# Exploring a nanobody interface with a DUF6584 family protein

The target was a DUF6584 family protein from Chryseobacterium.

Target sequence: MGTIFYRIEKDLKAGRKKKACDRLRNLINEFPDDLSLRDKLAQIYYDSGFKDEAGKFWILSEPQNFEMKEAIEMYRNSLSYSGNAILKDIVFRGDKTQLSEYAKNILKQLETDSFKKTKHIPDFKRKQREKGN

Starting nanobody, numbered sequentially along the chain: QVQLVESGGGLVQVGGSLRLSCVVSGSIFSISDVGWYRQAPGKRREMVADIEPDGKEFYAGSVKGRFTISRDNAKKTSYLQMNNVKPEDTGVYYCRLLLLQEYWGQGTQVTVSS

Computed backbone of the complex, before any changes:
């Protein structure tokens, strides 16, 4: 864990933003419940001018400033405030019970909207190793 | 059925003040985010201020210190107090309610004249 964060900082200092983002995405896949990884990736996107993408990775984080609030709203608007579309785009695979109450509430809002409009709630929970026959 | 009606727009002198109101029909007001947006001619609609159900307020840098958003849950009304207005504040101001989906008002025109 510590070695990978050192490599991310090294890549950022060297201007290799894409490589740093790719490492953070891999970490998010490994630790889907650690929202601080999403916050770090969102900040890189925001600083690079990709506000919609920043909003995607901040959507489960309680906004601490206008920039976060604006980015999250731009992201939601880009998907027409559709709970179904947003859930399919963010693909949260973690255990919801490990999330903050704020993040749980956001997911519940998205799920409620998805069910209201489509009768379906996307489920991307990490699966156990695939069973044989 | 949720409806939003903005009022209070009009002509205001540079440096003056104006208070916009948004009256919401619907029981979801007290648990929804309320936002004020504006659209100047030829520009995209932009968020100006937002107030969450718990009262947390957010302001765009261009209006921070000059505008104040508030809500009165008993009256199902949000206010945008606009002080020290500038020519760039000219535009159509929209109230937006957000819970599971967004609801918009029809907009009210604000024109800042010198």
């Amino acid at each position: 864990m510590g070695t990978i964060f050192y490599r991310i900082e090294k890549d950022l200092k060297a201007g290799r933003k894409k490589k740093a983002c790719d490492r953070l995405r891999n970490l998010i896949n490994e630790f889907p419940d650690d929202l601080s990884l999403r916050d770090k990736l969102a900040q890189i996107y925001y600083d690079s001018g990709f506000k919609d993408e920043a909003g995607k990775f901040w959507i489960l984080s309680e906004p601490q400033n206008f920039e976060m609030k604006e980015a999250i709203e731009m992201y939601r608007n880009s998907l027409s405030y559709s709970g179904n579309a947003i859930l399919k785009d963010i693909v949260f695979r973690g255990d919801k019970t490990q999330l903050s109450e704020y993040a749980k509430n956001i997911l519940k809002q998205l799920e409620t909207d998805s069910f209201k409009k489509t009768k379906h709630i996307p489920d991307f929970k990490r699966k156990q190793r695939e069973k044989g026959n | 059925q949720v409806q939003l009606v903005e009022s209070g727009g009009g002509l205001v002198q540079v440096g003056g003040s104006l208070r916009l109101s948004c009256v919401v029909s619907g029981s979801i007001f007290s648990i929804s985010d309320v936002g004020w947006y504006r659209q100047a001619p030829g520009k995209r609609r932009e968020m100006v201020a937002d107030i969450e159900p718990d009262g947390k307020e957010f302001y765009a840098g261009s209006v921070k210190g000059r505008f104040t958003i508030s809500r009165d849950n008993a009256k199902k009304t949000s206010y945008l107090q606009m002080n020290n207005v500038k020519p760039e504040d000219t535009g159509v101001y929209y109230c937006r309610l957000l819970l599971l989906q967004e609801y918009w008002g029809q907009g009210t025109q604000v024109t800042v004249s010198s």

All structures and binding outcomes described here were computed, not measured.

## CDR2 and CDR3

The first candidate combined F58N in the nanobody's CDR2 with L98R in CDR3. F58 lay against target P63, N65, F66 and K69, while L98 rested on target Y81. The variant's predicted interaction lost strength against the running best, here the starting design. It could not be placed reliably on the target, so its contacts were unknown. Making two hydrophobic side chains polar probably cost packing, though either could have been responsible.

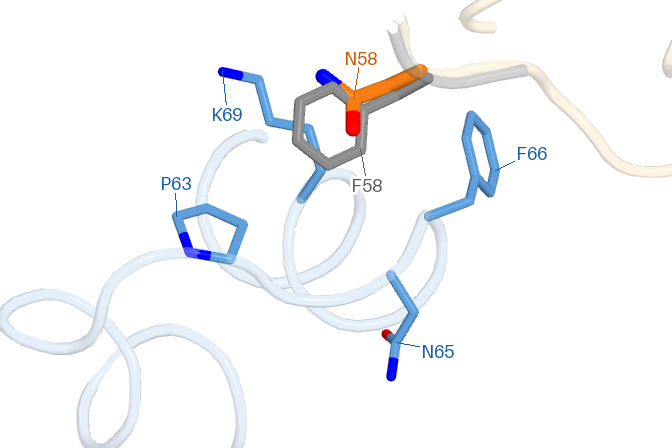
F58N overlaid on the earlier pose, with the old side chain in gray, the new one in orange, and target P63, N65, F66 and K69 in blue. Dashes in these pictures mark polar contacts in a single prediction; the text follows the consensus of the predictions, so the two can differ.

Next came D50R in CDR2 and R96K in CDR3. Both original residues formed salt bridges, D50 with target K69 and R96 with target E73. The effect on predicted binding was detrimental, and no dependable pose emerged. Arginine at 50 would be expected to repel K69, and the shorter lysine at 96 may have reached E73 less well.

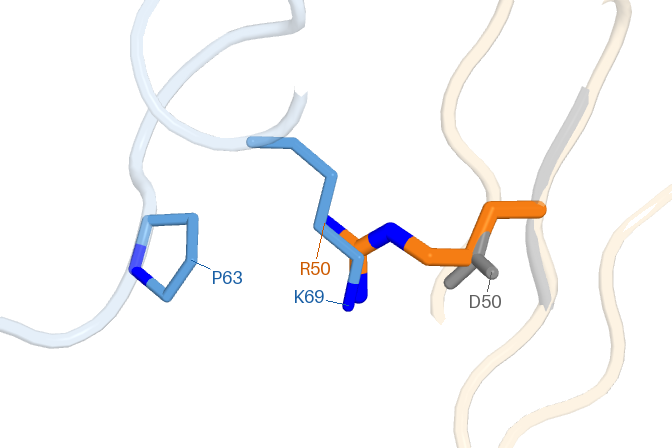
D50R overlaid on the earlier pose, beside target P63 and K69.

L98W enlarged the CDR3 leucine that rested on target Y81. Applied to the starting design, it yielded what was predicted to be a looser binder. Its placement was uncertain, but the bulky indole ring may have needed more room than this site offered.

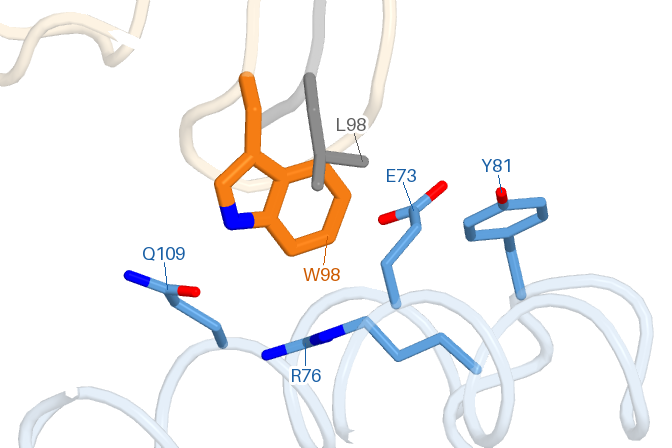
L98W among target E73, R76, Y81 and Q109.

D50Y put an aromatic ring in place of the aspartate paired with target K69. With this substitution, the nanobody ended up binding worse in the prediction, without a well-defined pose. As with arginine, a larger side chain had displaced a negative charge, suggesting that the compact salt bridge mattered.

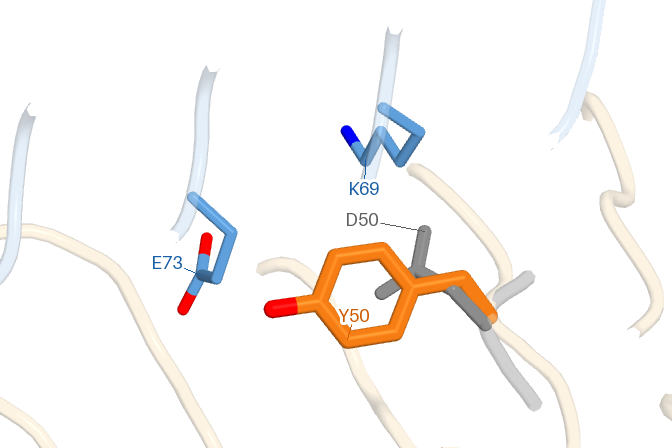
D50Y near target K69 and E73.

## CDR3 and the surface from target Y81 to K117

L99F and L100Y made two neighboring CDR3 leucines aromatic. L99 only grazed target R76 and Q109, whereas L100 packed against Q109. The substitutions reduced predicted affinity, leaving the starting design as the running best. There was no trustworthy pose to explain the loss.

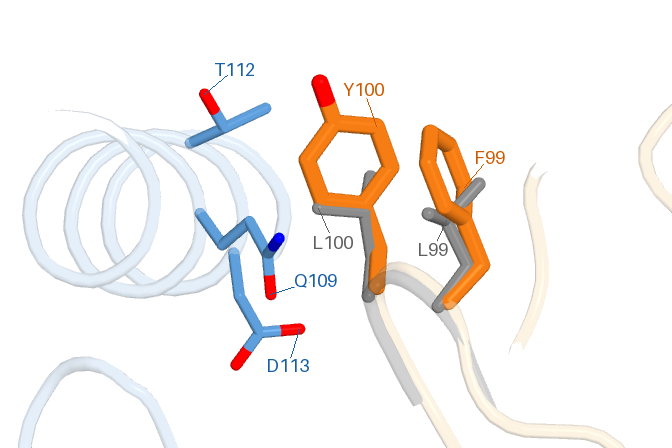
L99F and L100Y overlaid on the earlier pose, with target Q109, T112 and D113.

Another candidate paired L100Y with I31E in CDR1. I31 had no stable target contact, and L100 lay against target Q109. As a result of the pair, predicted affinity was gained, and this became the running best. Y100 now packed against target D113, while E31 made no lasting contact. The ring's broader surface was a plausible cause, although a longer-range effect of the new charge could not be excluded. The result also cast suspicion on L99F in the previous candidate.

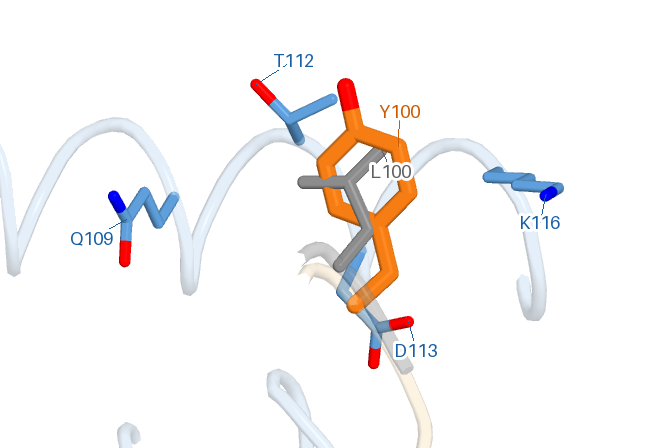
L100Y beside target Q109, T112, D113 and K116.

On that background, E102V replaced a CDR3 glutamate that both packed against target Y81 and hydrogen-bonded to it. The modelled interaction gained a great deal of strength over the running best, and the substitution was kept. Valine preserved the packing without the hydrogen bond, probably suiting the aromatic ring better than a charge that is costly to shield from water. Elsewhere, nanobody framework residue Y37 picked up packing and a hydrogen bond with target E73, while nanobody E52 came near the like-charged target E62.

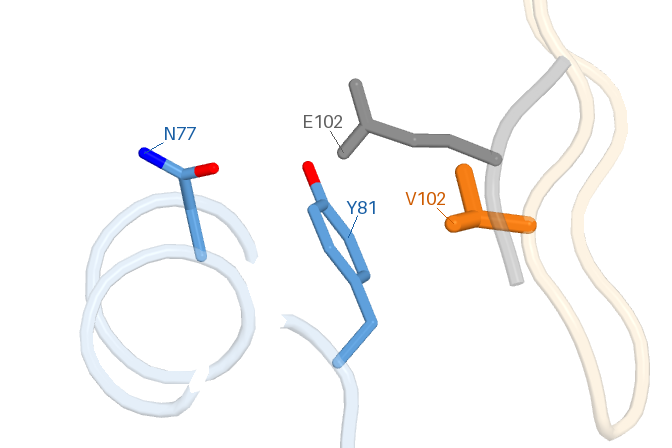
E102V next to target N77 and Y81.

L98A and Q101D came next, both in CDR3. In the running best, L98 leaned on target R76, and Q101 brushed target D113 and K116. Their effect on computed binding was favorable, and both were carried forward. A98 packed against target Y81, and D101 formed a salt bridge with target K117. Hydrogen bonds also appeared from nanobody R96 to target N77 and from the Y100 backbone to K117.

In exchange, nanobody Y37 let go of target E73, framework M47 lost its packing with target K69, and CDR1 residue D33 approached the like charge of E73. A smaller residue at 98 may have let the loop settle while the new charge pair secured it, but neither substitution was tested alone.

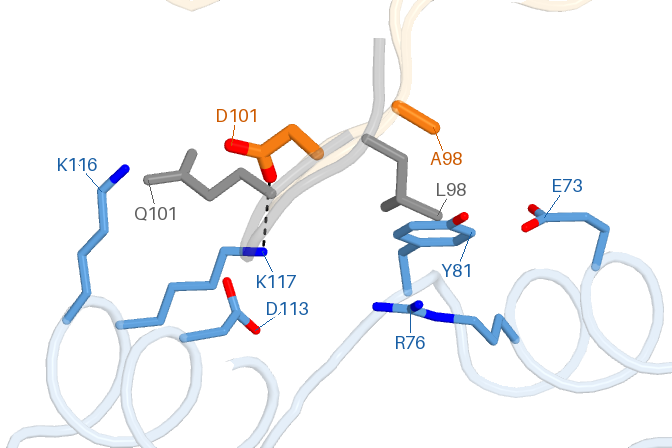
L98A and Q101D with target E73, R76, Y81, D113, K116 and K117.

## The contacts around target K69 and D113

D50T and Y100G altered both of these patches. D50 paired with target K69, while Y100 spread across target Q109, T112 and D113 and bonded to K117 through its backbone. Together they yielded a looser predicted binder than the running best. T50 scarcely reached K69, G100 kept only the backbone bond, and nanobody D101 came near the negative charge of D113. Losing the salt bridge, the ring's packing or both could account for the decline.

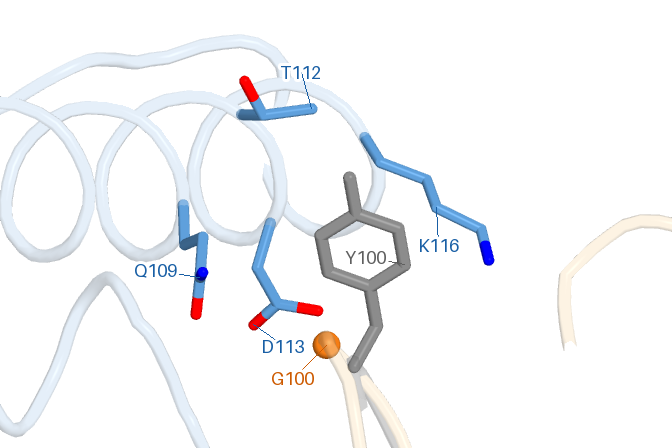
Y100G facing target Q109, T112, D113 and K116.

Y100P changed only that tyrosine, with its packing and its backbone bond to target K117. Here the nanobody was predicted to end up binding worse. Proline held no consistent contact, perhaps because it lacked the aromatic surface and constrained the loop. Among other shifts, nanobody R96 lost its hydrogen bond to target N77, and nanobody K56 its salt bridge to target E62.

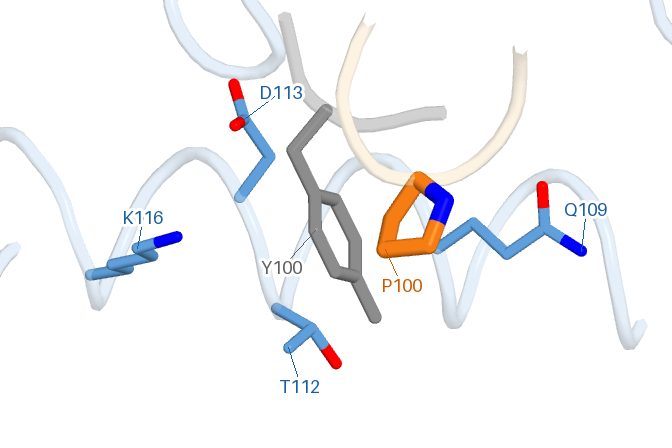
Y100P with target Q109, T112, D113 and K116.

## CDR2 against target P63 to K69

D50E lengthened the acid paired with target K69, and its companion F58P replaced the ring lying across target P63, N65, F66 and K69. These substitutions sharply reduced predicted affinity. The nanobody adopted a different pose, in which neither new residue kept a stable target contact. Proline may have distorted the strand as well as removing the ring, so the result said little about glutamate alone.

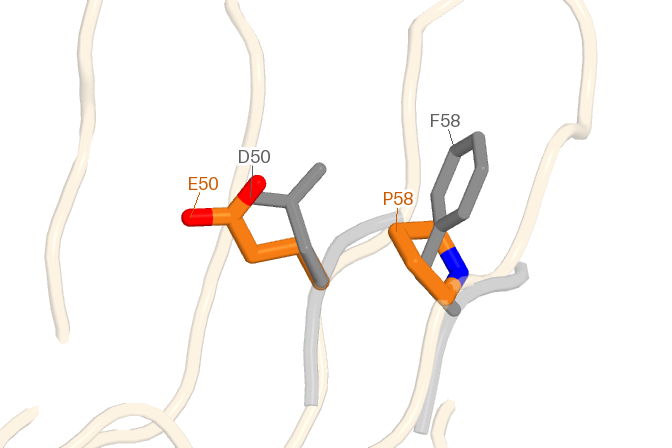
F58P and D50E, with the old binder overlaid on the new pose.

F58Q changed the same ring, this time alongside Y59L, at a tyrosine that only skimmed target F66. As a result, much predicted affinity was lost, and no reliable pose was found. Since Y59 made so little contact, the likelier cause was that flexible, polar glutamine could not reproduce the packing of F58, though leucine at 59 might also have unsettled the strand.

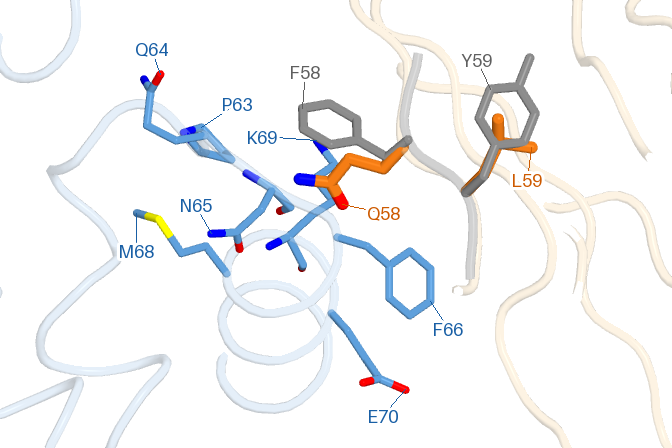
F58Q and Y59L overlaid on the earlier pose, near target residues including P63, N65, F66 and K69.

## The two ends of the interface, at target K117 and F66

Back in CDR3, L99M was combined with D101Y. L99 made glancing contacts with target R76, Y81 and Q109, and D101 held the salt bridge to target K117. The variant's predicted interaction lost considerable strength against the running best. M99 just grazed Y81, Y101 packed against K117 with no charge to pair with it, and nanobody Y100 lost its packing with Q109. The missing salt bridge seemed the likeliest explanation, although methionine may have contributed.

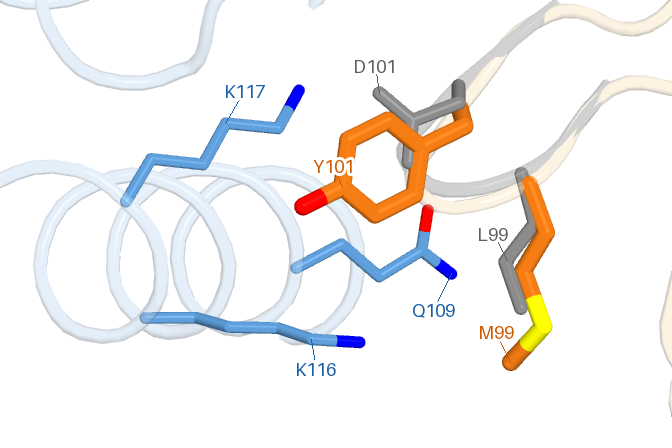
D101Y and L99M near target Q109, K116 and K117.

Y59F removed the hydroxyl from the CDR2 tyrosine at the edge of target F66. Its effect on modelled binding was about neutral, and the running best kept its tyrosine. Phenylalanine touched F66 just as lightly, suggesting that the hydroxyl added little.

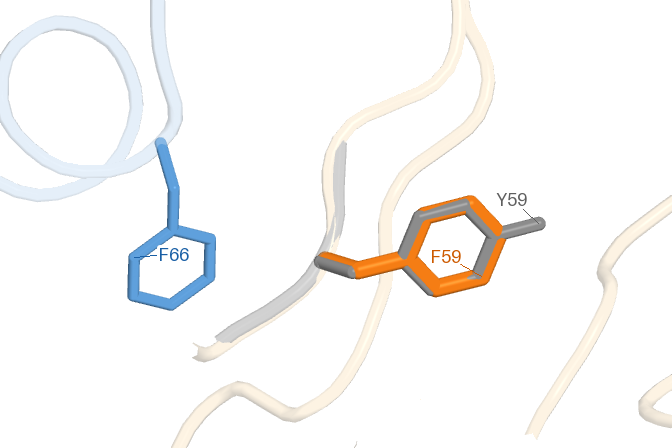
Y59F beside target F66.

Y100W enlarged the CDR3 ring that covered target Q109, T112 and D113. Applied to the running best, it yielded a looser binder in the prediction. Tryptophan retained the packing with T112 and D113 and the backbone bond to target K117, but no longer packed against Q109. The ring's shape apparently mattered more than its size.

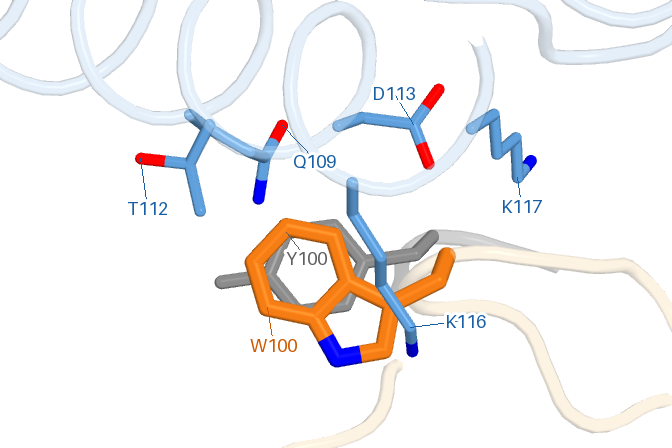
Y100W among target Q109, T112, D113, K116 and K117.

E52L and F58H changed two CDR2 neighbors of target K69. E52 formed a salt bridge with it, and F58 packed against it and target P63, N65 and F66. With this pair, the nanobody was predicted to end up binding far worse, and it could not be positioned with confidence. Leucine could not pair with the lysine's charge, and the smaller, more polar histidine was probably a poor substitute for phenylalanine, but their separate effects were unknown.

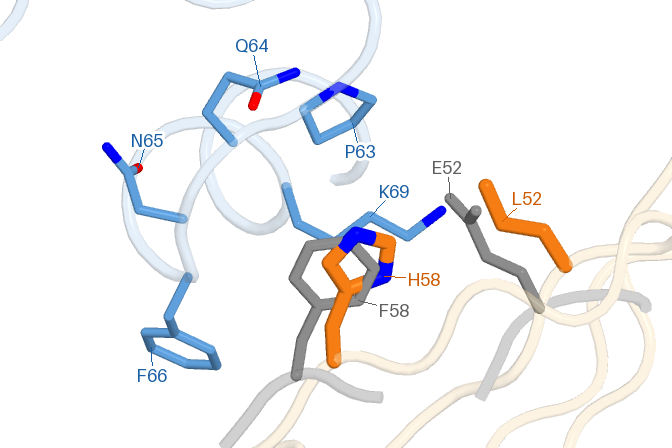
F58H and E52L with target P63, Q64, N65, F66 and K69.

## The interface as a whole

The best design overall carried I31E, L98A, L100Y, Q101D and E102V. It was predicted to bind far better than the starting nanobody, with a confidently modelled interface.

Final sequence: QVQLVESGGGLVQVGGSLRLSCVVSGSIFSESDVGWYRQAPGKRREMVADIEPDGKEFYAGSVKGRFTISRDNAKKTSYLQMNNVKPEDTGVYYCRLALYDVYWGQGTQVTVSS

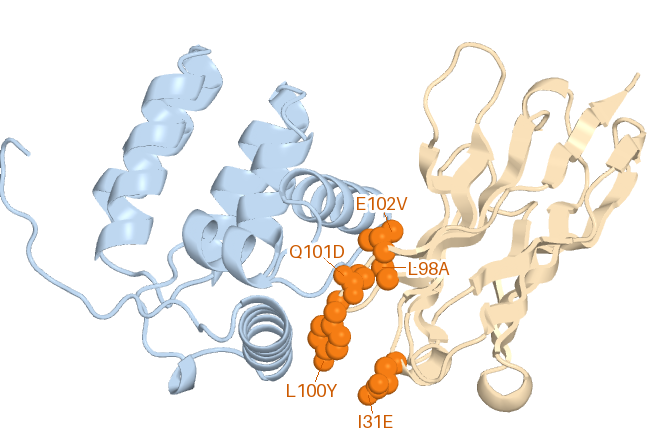
The final complex, with the target in pale blue, the nanobody in pale orange and the side chains that differ from the start as orange spheres.

Around target K69, the predictions favored a cluster of acids, nanobody D33, D50 and E52, with F58 covering the adjoining surface from target P63 to K69. Framework residues M47 and A60 added packing against target F66. Positive side chains had partners too, with nanobody K56 meeting target E62, and R96 meeting target E73 and N77.

In CDR3, the predictions favored small hydrophobic residues at 98 and 102 against target Y81, with the clearest evidence for valine at 102. They also favored tyrosine at 100, across target Q109, T112 and D113, and aspartate at 101, opposite target K117.

They argued against tryptophan at 98, proline or tryptophan at 100, and tyrosine in place of D50. Every candidate that replaced E52, F58, R96 or D101 also fared worse, although each carried a second substitution. On these predictions, a binder for this target should keep acids facing target K69 and K117, well-fitted aromatic rings beside them, and compact nonpolar side chains at target Y81.